Student: How does a binder cover a surface where methionine, isoleucine and tyrosine lie beside charged side chains that are costly to strip of water? The target is an SRA1/Sec31 domain-containing protein from Mucorales.

Target sequence: MSPSPTAPPKAPPPPSTDFRNATIENHWNDPPDAIFKKRERTAEENGNNNKHDRDSIAQAMRSILGQCESCFTSGPNKRIFQDTQGRINGMLEELEKNEIPDRVVQSLNEFSQALQDKDWTKSLDIHTRLMTTEYDKHGNWLIGLKRLVDLAQKASS

Starting binder: RFRRLMERFRREMRRLLRNGRASAADFFDLADDFMTDFYEEMDLDDDPDDEREYEEEFDRFMNELFREALARFRRRSQ

Tutor: It has to bury nonpolar surface while leaving polar groups with partners. All structures and binding effects here are computed rather than measured. I label target residues as such; the rest are the binder's.

Student: Phe66, on helix 3, rests against target Met131, Tyr135 and Ile143. What does p.Phe66Thr do?

Tutor: The variant is predicted to bind better and becomes the parent sequence. Thr66 keeps only target Tyr135, which Asn63 now also leans on. The contacts don't readily explain the gain.

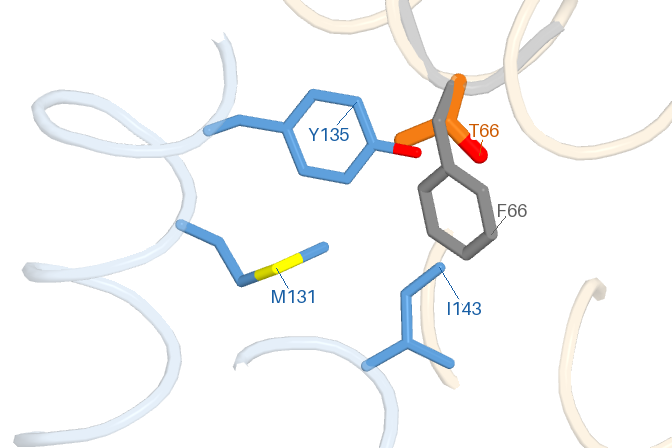
The p.Phe66Thr site, with the old side chain gray, the new one orange, and target Met131, Tyr135 and Ile143 blue. Only one of the repeated predictions is pictured each time, with dashes for its possible hydrogen bonds; the text counts only contacts that most of the models share.

Student: And p.Ala25Gly/p.Asp29Gln/p.Asp32Leu, on helix 2? Ala25 grazes target Thr128, both aspartates pair with target Lys146, and Asp32 also with target Arg147.

Tutor: It is predicted to bind far worse, with no reliable placement. Removing salt bridges while adding a helix-loosening glycine may be responsible.

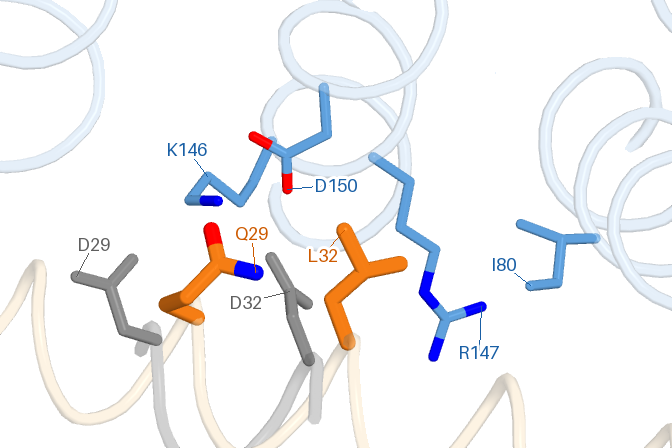
Mutations p.Asp29Gln/p.Asp32Leu with target Lys146, Arg147 and Asp150.

Student: What about p.Asp59Gln/p.Arg67Phe/p.Arg74His? Asp59 forms a salt bridge with target Arg87, Arg67 lies against target Tyr135, and Arg74 hydrogen-bonds to the backbone of target Thr132.

Tutor: This one is predicted to bind much more weakly. Gln59 holds its partner by a hydrogen bond, while Phe67 and His74 simply touch theirs. The binder shifts and Asp29 loses its salt bridge, so weaker charge pairing is a plausible cause.

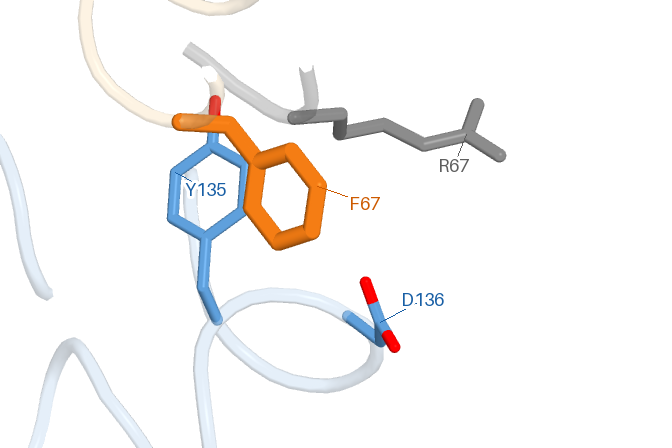
Mutation p.Arg67Phe beside target Tyr135 and Asp136.

Student: Thr66 touches target Tyr135. How does p.Thr66Ala fare?

Tutor: With alanine, the design is predicted to bind far worse. Ala66 still reaches target Tyr135, but Asn63 and Arg67 stop packing there, suggesting that threonine supports its neighbours around the ring.

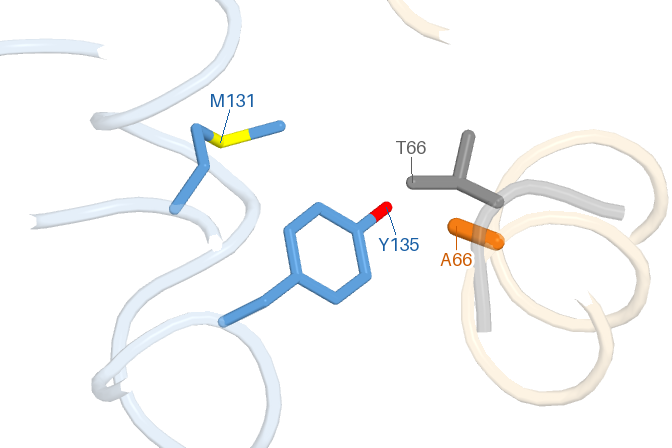
Mutation p.Thr66Ala with target Met131 and Tyr135.

Student: In p.Glu12Leu/p.Tyr39Ala/p.Asn63Asp, Glu12 has no lasting partner. Tyr39 lies across target Arg79, Ile80 and Asp83, hydrogen-bonding to the last, and Asn63 bonds to target Tyr135. What happens?

Tutor: The variant is predicted to bind more weakly. Asp63 retains its hydrogen bond, but Ala39 reaches only target Ile80. The missing tyrosine is the likeliest cause, though this trial doesn't isolate it.

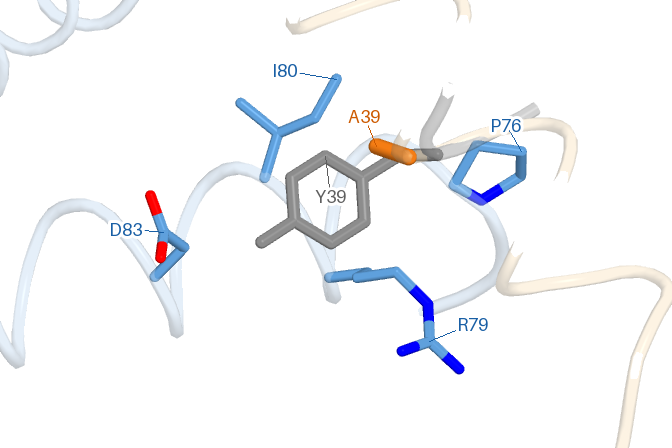
Mutation p.Tyr39Ala among target Pro76, Arg79, Ile80 and Asp83.

Student: And p.Glu40Met/p.Asn63Gly/p.Leu70Gln? Glu40 touches target Pro76, Asn63 bonds to target Tyr135, and Leu70 covers target Thr132 and Tyr135.

Tutor: It is predicted to bind much worse, and its position is uncertain. Glycine cannot supply the side-chain hydrogen bond, and glutamine may suit leucine's nonpolar contacts poorly.

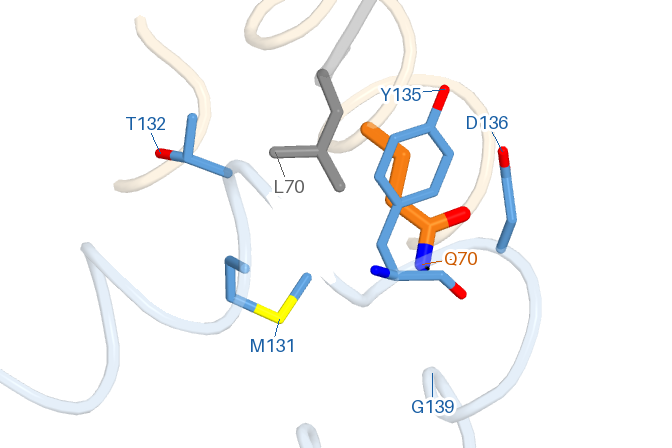
Mutation p.Leu70Gln near target Met131, Thr132 and Tyr135.

Student: What of p.Phe28Glu/p.Asp32Glu/p.Asp45Thr? Phe28 nestles among target His127, Thr128, Met131 and Lys146. Asp32 pairs with target Lys146 and Arg147, and loop residue Asp45 has no stable contact.

Tutor: That combination is predicted to bind far more weakly. Glu28 and Thr45 find no steady partner, while Glu32 loses the salt bridges yet stays near target Asp150. Lost aromatic packing and uncompensated repulsion probably both contribute.

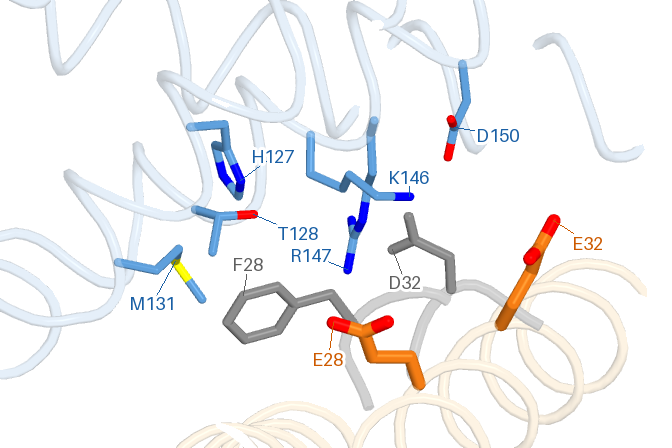
Mutations p.Phe28Glu/p.Asp32Glu with target His127, Met131, Lys146 and Asp150.

Student: How about p.Ala25Phe/p.Phe28Leu/p.Asp32Met/p.Asn63His? Phe28 and Asp32 start with those same contacts, Ala25 skims target Thr128, and Asn63 bonds to target Tyr135.

Tutor: It is predicted to bind far worse. Phe25 reaches target Leu124 and His63 gains contacts, but Leu28 misses target His127 and Thr128, and Met32 cannot form salt bridges. The added packing apparently fails to compensate.

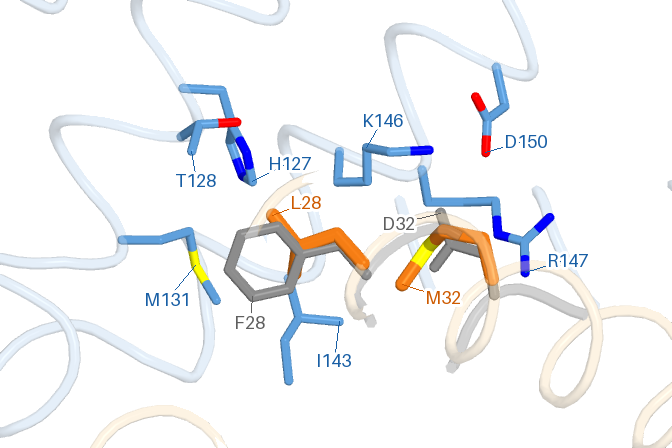
Mutations p.Phe28Leu/p.Asp32Met with target His127, Met131, Lys146 and Arg147.

Student: Then p.Phe28Asn/p.Thr36Arg/p.Arg74Asn? Besides Phe28's niche, this involves Thr36's contact with target Ile80 and Arg74's bond to target Thr132.

Tutor: The design is predicted to bind much more weakly, with no dependable arrangement. Asparagine probably underfills the niche, and Arg36 may be repelled by nearby target arginines.

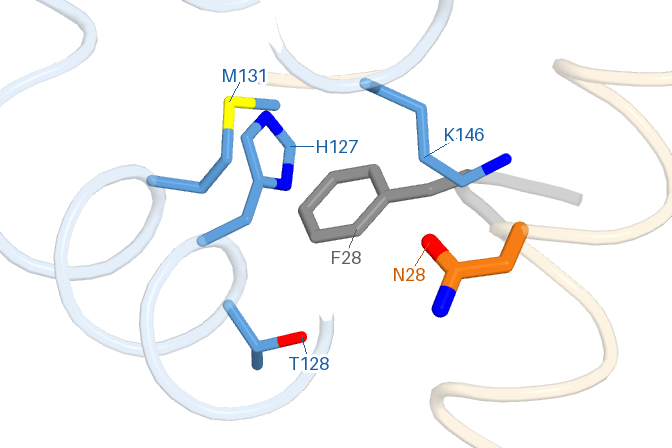
Mutation p.Phe28Asn among target His127, Thr128, Met131 and Lys146.

Student: What does p.Arg1Gly/p.Met35Gln/p.Met42Leu do? Arg1 has no steady partner, Met35 lies against target Asp83 and Arg147, and Met42 brushes target Arg79.

Tutor: It is predicted to bind more tightly and becomes the parent sequence. Gln35 hydrogen-bonds to both charged residues, while contacts at positions 1 and 42 are unchanged. An amide can donate to aspartate and accept from arginine, making Gln35 the likely contributor, even though Asp32 loses a salt bridge.

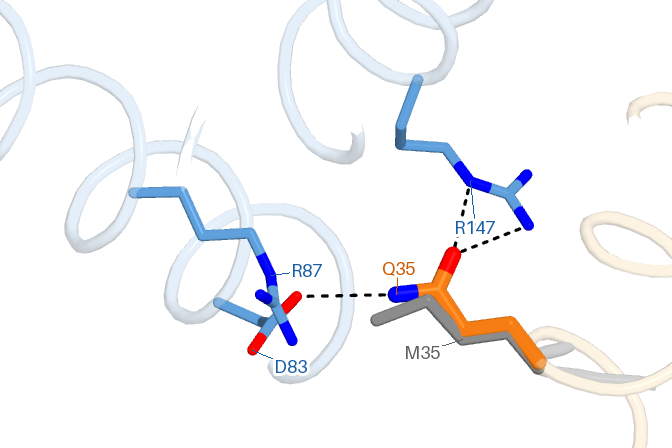
Mutation p.Met35Gln with target Asp83, Arg87 and Arg147.

Student: And p.Asp32Asn/p.Arg67Phe/p.Leu70Phe/p.Arg74Tyr? Asp32 pairs with target Lys146 and Arg67 with target Asp136. Arg67 and Leu70 touch target Tyr135, and Arg74 grazes target Thr132.

Tutor: It is predicted to bind about equally well, so the parent sequence stays. In a shifted pose, Asn32 bonds to target Asp150 and Tyr74 meets target Thr128 and Met131, which Phe28 relinquishes. New contacts seem to offset lost salt bridges.

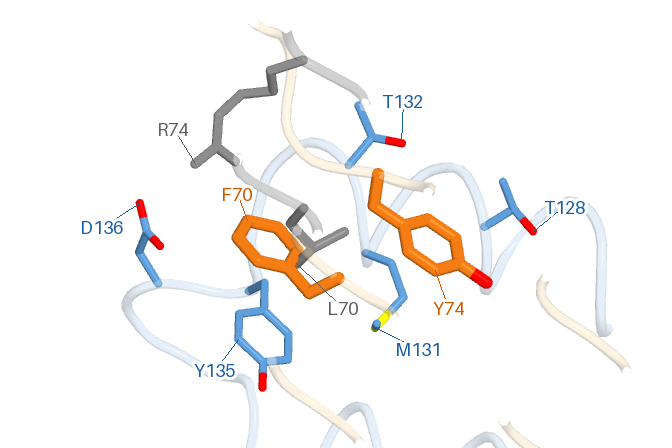
Mutations p.Leu70Phe/p.Arg74Tyr along target Thr128, Met131, Thr132 and Tyr135.

Student: What about p.Ala25Lys/p.Asp32Ser/p.Asp59Asn/p.Thr66Phe? Ala25 skims target Thr128, the aspartates pair with target Lys146 and Arg87 respectively, and Thr66 touches target Tyr135.

Tutor: This variant is predicted to bind better and is carried forward. Lys25 forms a salt bridge with target Asp125. Ser32 hydrogen-bonds to target Lys146 and Asp150, Asn59 bonds to target Arg87, and Phe66 regains its original contacts. Neutral serine plausibly suits a spot between opposite charges, but no mutation earns sole credit, particularly as threonine was favored at 66 earlier.

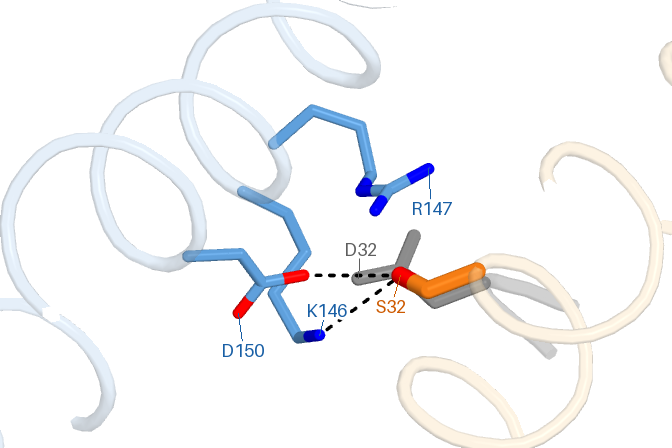
Mutation p.Asp32Ser with target Lys146, Arg147 and Asp150.

Student: Phe66 again spans target Met131, Tyr135 and Ile143. What does p.Phe66Leu do?

Tutor: With leucine, the binder is predicted to bind worse. Leu66 misses target Met131. Threonine did too, so that loss is an incomplete explanation; shape and the surrounding sequence may matter.

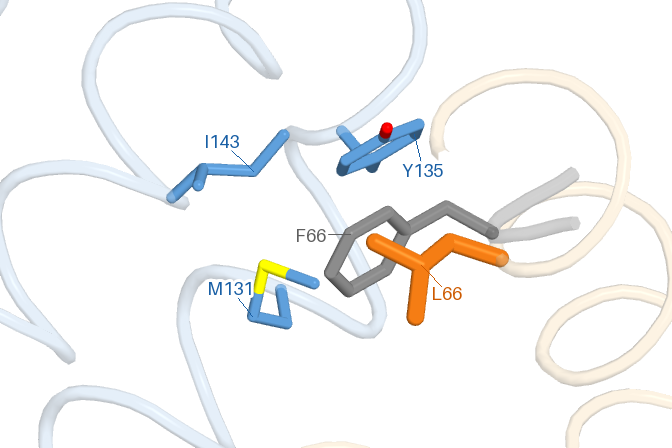
Mutation p.Phe66Leu against target Met131, Tyr135 and Ile143.

Student: And p.Phe28Tyr/p.Glu40Gly/p.Asn63Tyr/p.Arg67Phe? Phe28 touches target His127, Thr128 and Met131, Glu40 meets target Pro76, and the other two contact target Tyr135.

Tutor: It is predicted to bind far more weakly, and no trustworthy pose emerges. Crowding by the new rings or a loosened helix could be involved.

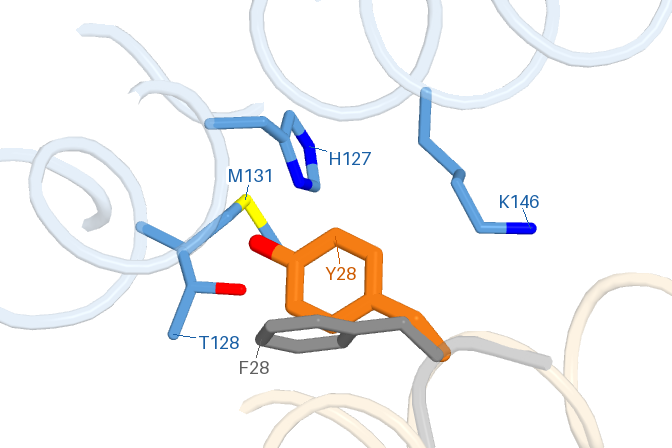
Mutation p.Phe28Tyr, overlaid on the parent sequence's pose, with target His127, Thr128, Met131 and Lys146.

Student: In p.Phe27His/p.Met62Leu/p.Asn63Asp, only Asn63 starts with a steady partner, target Tyr135. What follows?

Tutor: The design is predicted to bind much worse. Asp63 keeps the hydrogen bond and Leu62 grazes the same ring, but Lys25 disengages from target Asp125 and Thr128. Disturbed packing within the binder is one possibility.

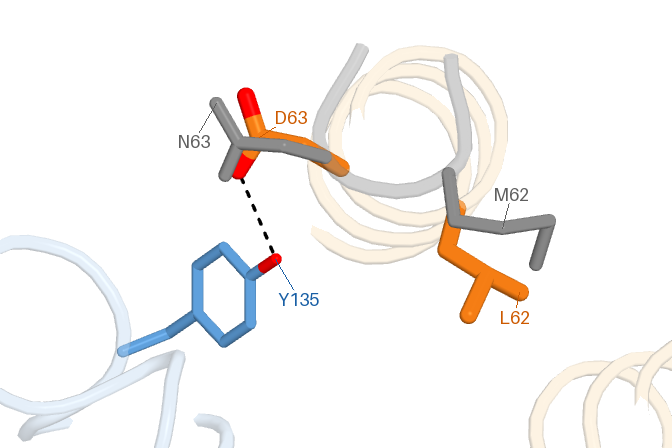
Mutations p.Met62Leu/p.Asn63Asp beside target Tyr135.

Student: How does p.Glu51Tyr/p.Asn59Thr/p.Leu70Ala/p.Arg74Gln fare? Glu51 pairs with target Arg79, Asn59 bonds to target Arg87, Leu70 covers target Met131 and Tyr135, and Arg74 bonds to target Thr132.

Tutor: It is predicted to bind far worse. Tyr51 and Gln74 merely touch their partners, Thr59 has none, Ala70 misses target Met131, and Lys25 disengages. The losses probably accumulate.

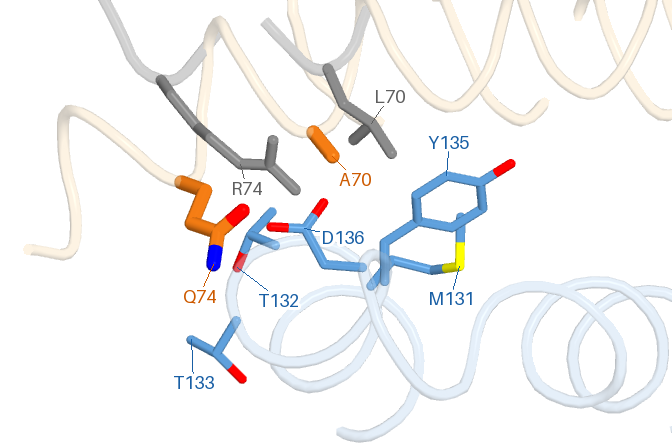
Mutations p.Leu70Ala/p.Arg74Gln, with the old binder overlaid on the new pose, near target Met131, Thr132 and Tyr135.

Student: Leu65 makes no lasting target contact. What about p.Leu65Tyr?

Tutor: That variant is predicted to bind more weakly. Tyr65 also stays off the target; Lys25 loses its contacts, while Arg74 gains a salt bridge with target Asp136. The effect appears indirect.

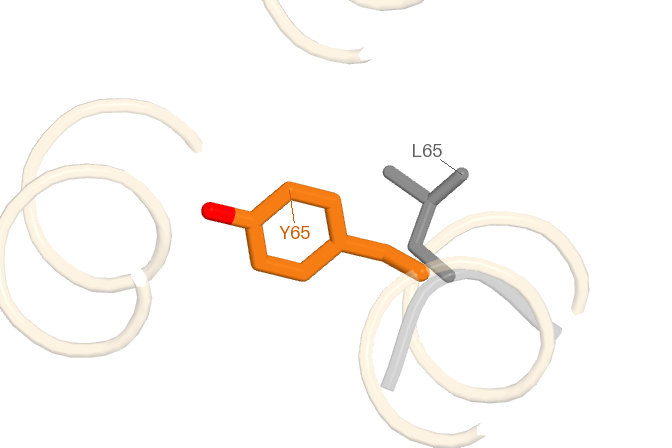
Mutation p.Leu65Tyr, with no target residue near enough to draw.

Student: And p.Gln35His/p.Glu51Pro/p.Phe66Ser/p.Arg67Lys? Gln35 bridges target Asp83 and Arg147, Glu51 pairs with target Arg79, and Phe66 and Arg67 lie on the patch around target Tyr135.

Tutor: It is predicted to bind much more weakly. His35 only touches target Arg147, Pro51 loses the salt bridge, Ser66 and Lys67 reach only target Tyr135, and Lys25 disengages. Proline may also distort helix 3.

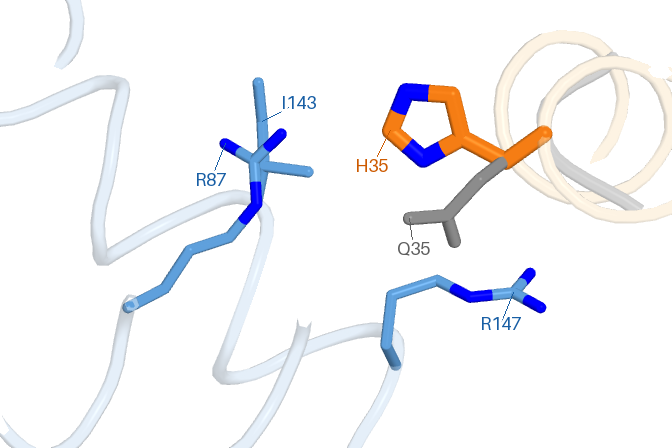
Mutation p.Gln35His, with the old binder overlaid on the new pose, near target Arg87, Ile143 and Arg147.

Student: Which design comes out best overall?

Tutor: The one carrying p.Arg1Gly/p.Ala25Lys/p.Asp32Ser/p.Met35Gln/p.Met42Leu/p.Asp59Asn, with Phe66 restored. It is predicted to bind far better than the start, with a confidently modelled interface.

Final binder: GFRRLMERFRREMRRLLRNGRASAKDFFDLASDFQTDFYEELDLDDDPDDEREYEEEFNRFMNELFREALARFRRRSQ

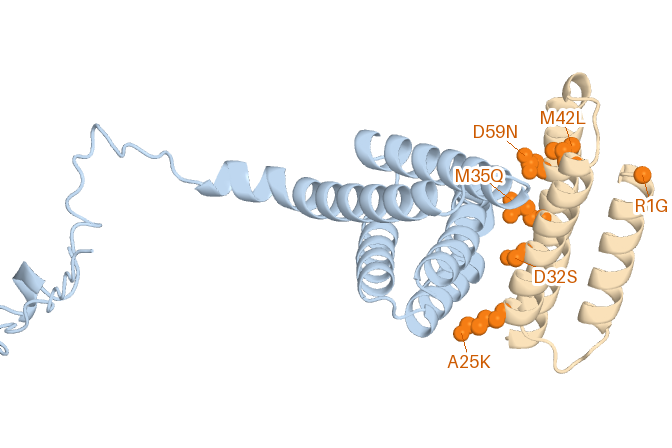
The final complex, with the target pale blue, the binder pale orange, and side chains that differ from the start as orange spheres.

Student: So what does this target want from a binder?

Tutor: The predictions favor nonpolar packing around target Met131 and Tyr135, supplied by Phe28, Phe66 and Leu70, although threonine serves at 66 in an earlier background. They also favor Tyr39's ring over target Arg79 and Ile80.

Where opposite target charges meet, they favor neutral hydrogen-bonding side chains, Ser32 and Gln35. Elsewhere, Lys25 pairs with target Asp125, Asp29 with target Lys146, and Asp43 and Glu51 with target Arg79, while Asn59, Asn63 and Arg74 add hydrogen bonds.

They disfavor alanine at 66 and tyrosine at 65. Less certainly, because the mutations come in groups, they also disfavor replacing Phe28, shrinking Tyr39 or Leu70, and putting glycine or proline into the contacting helices.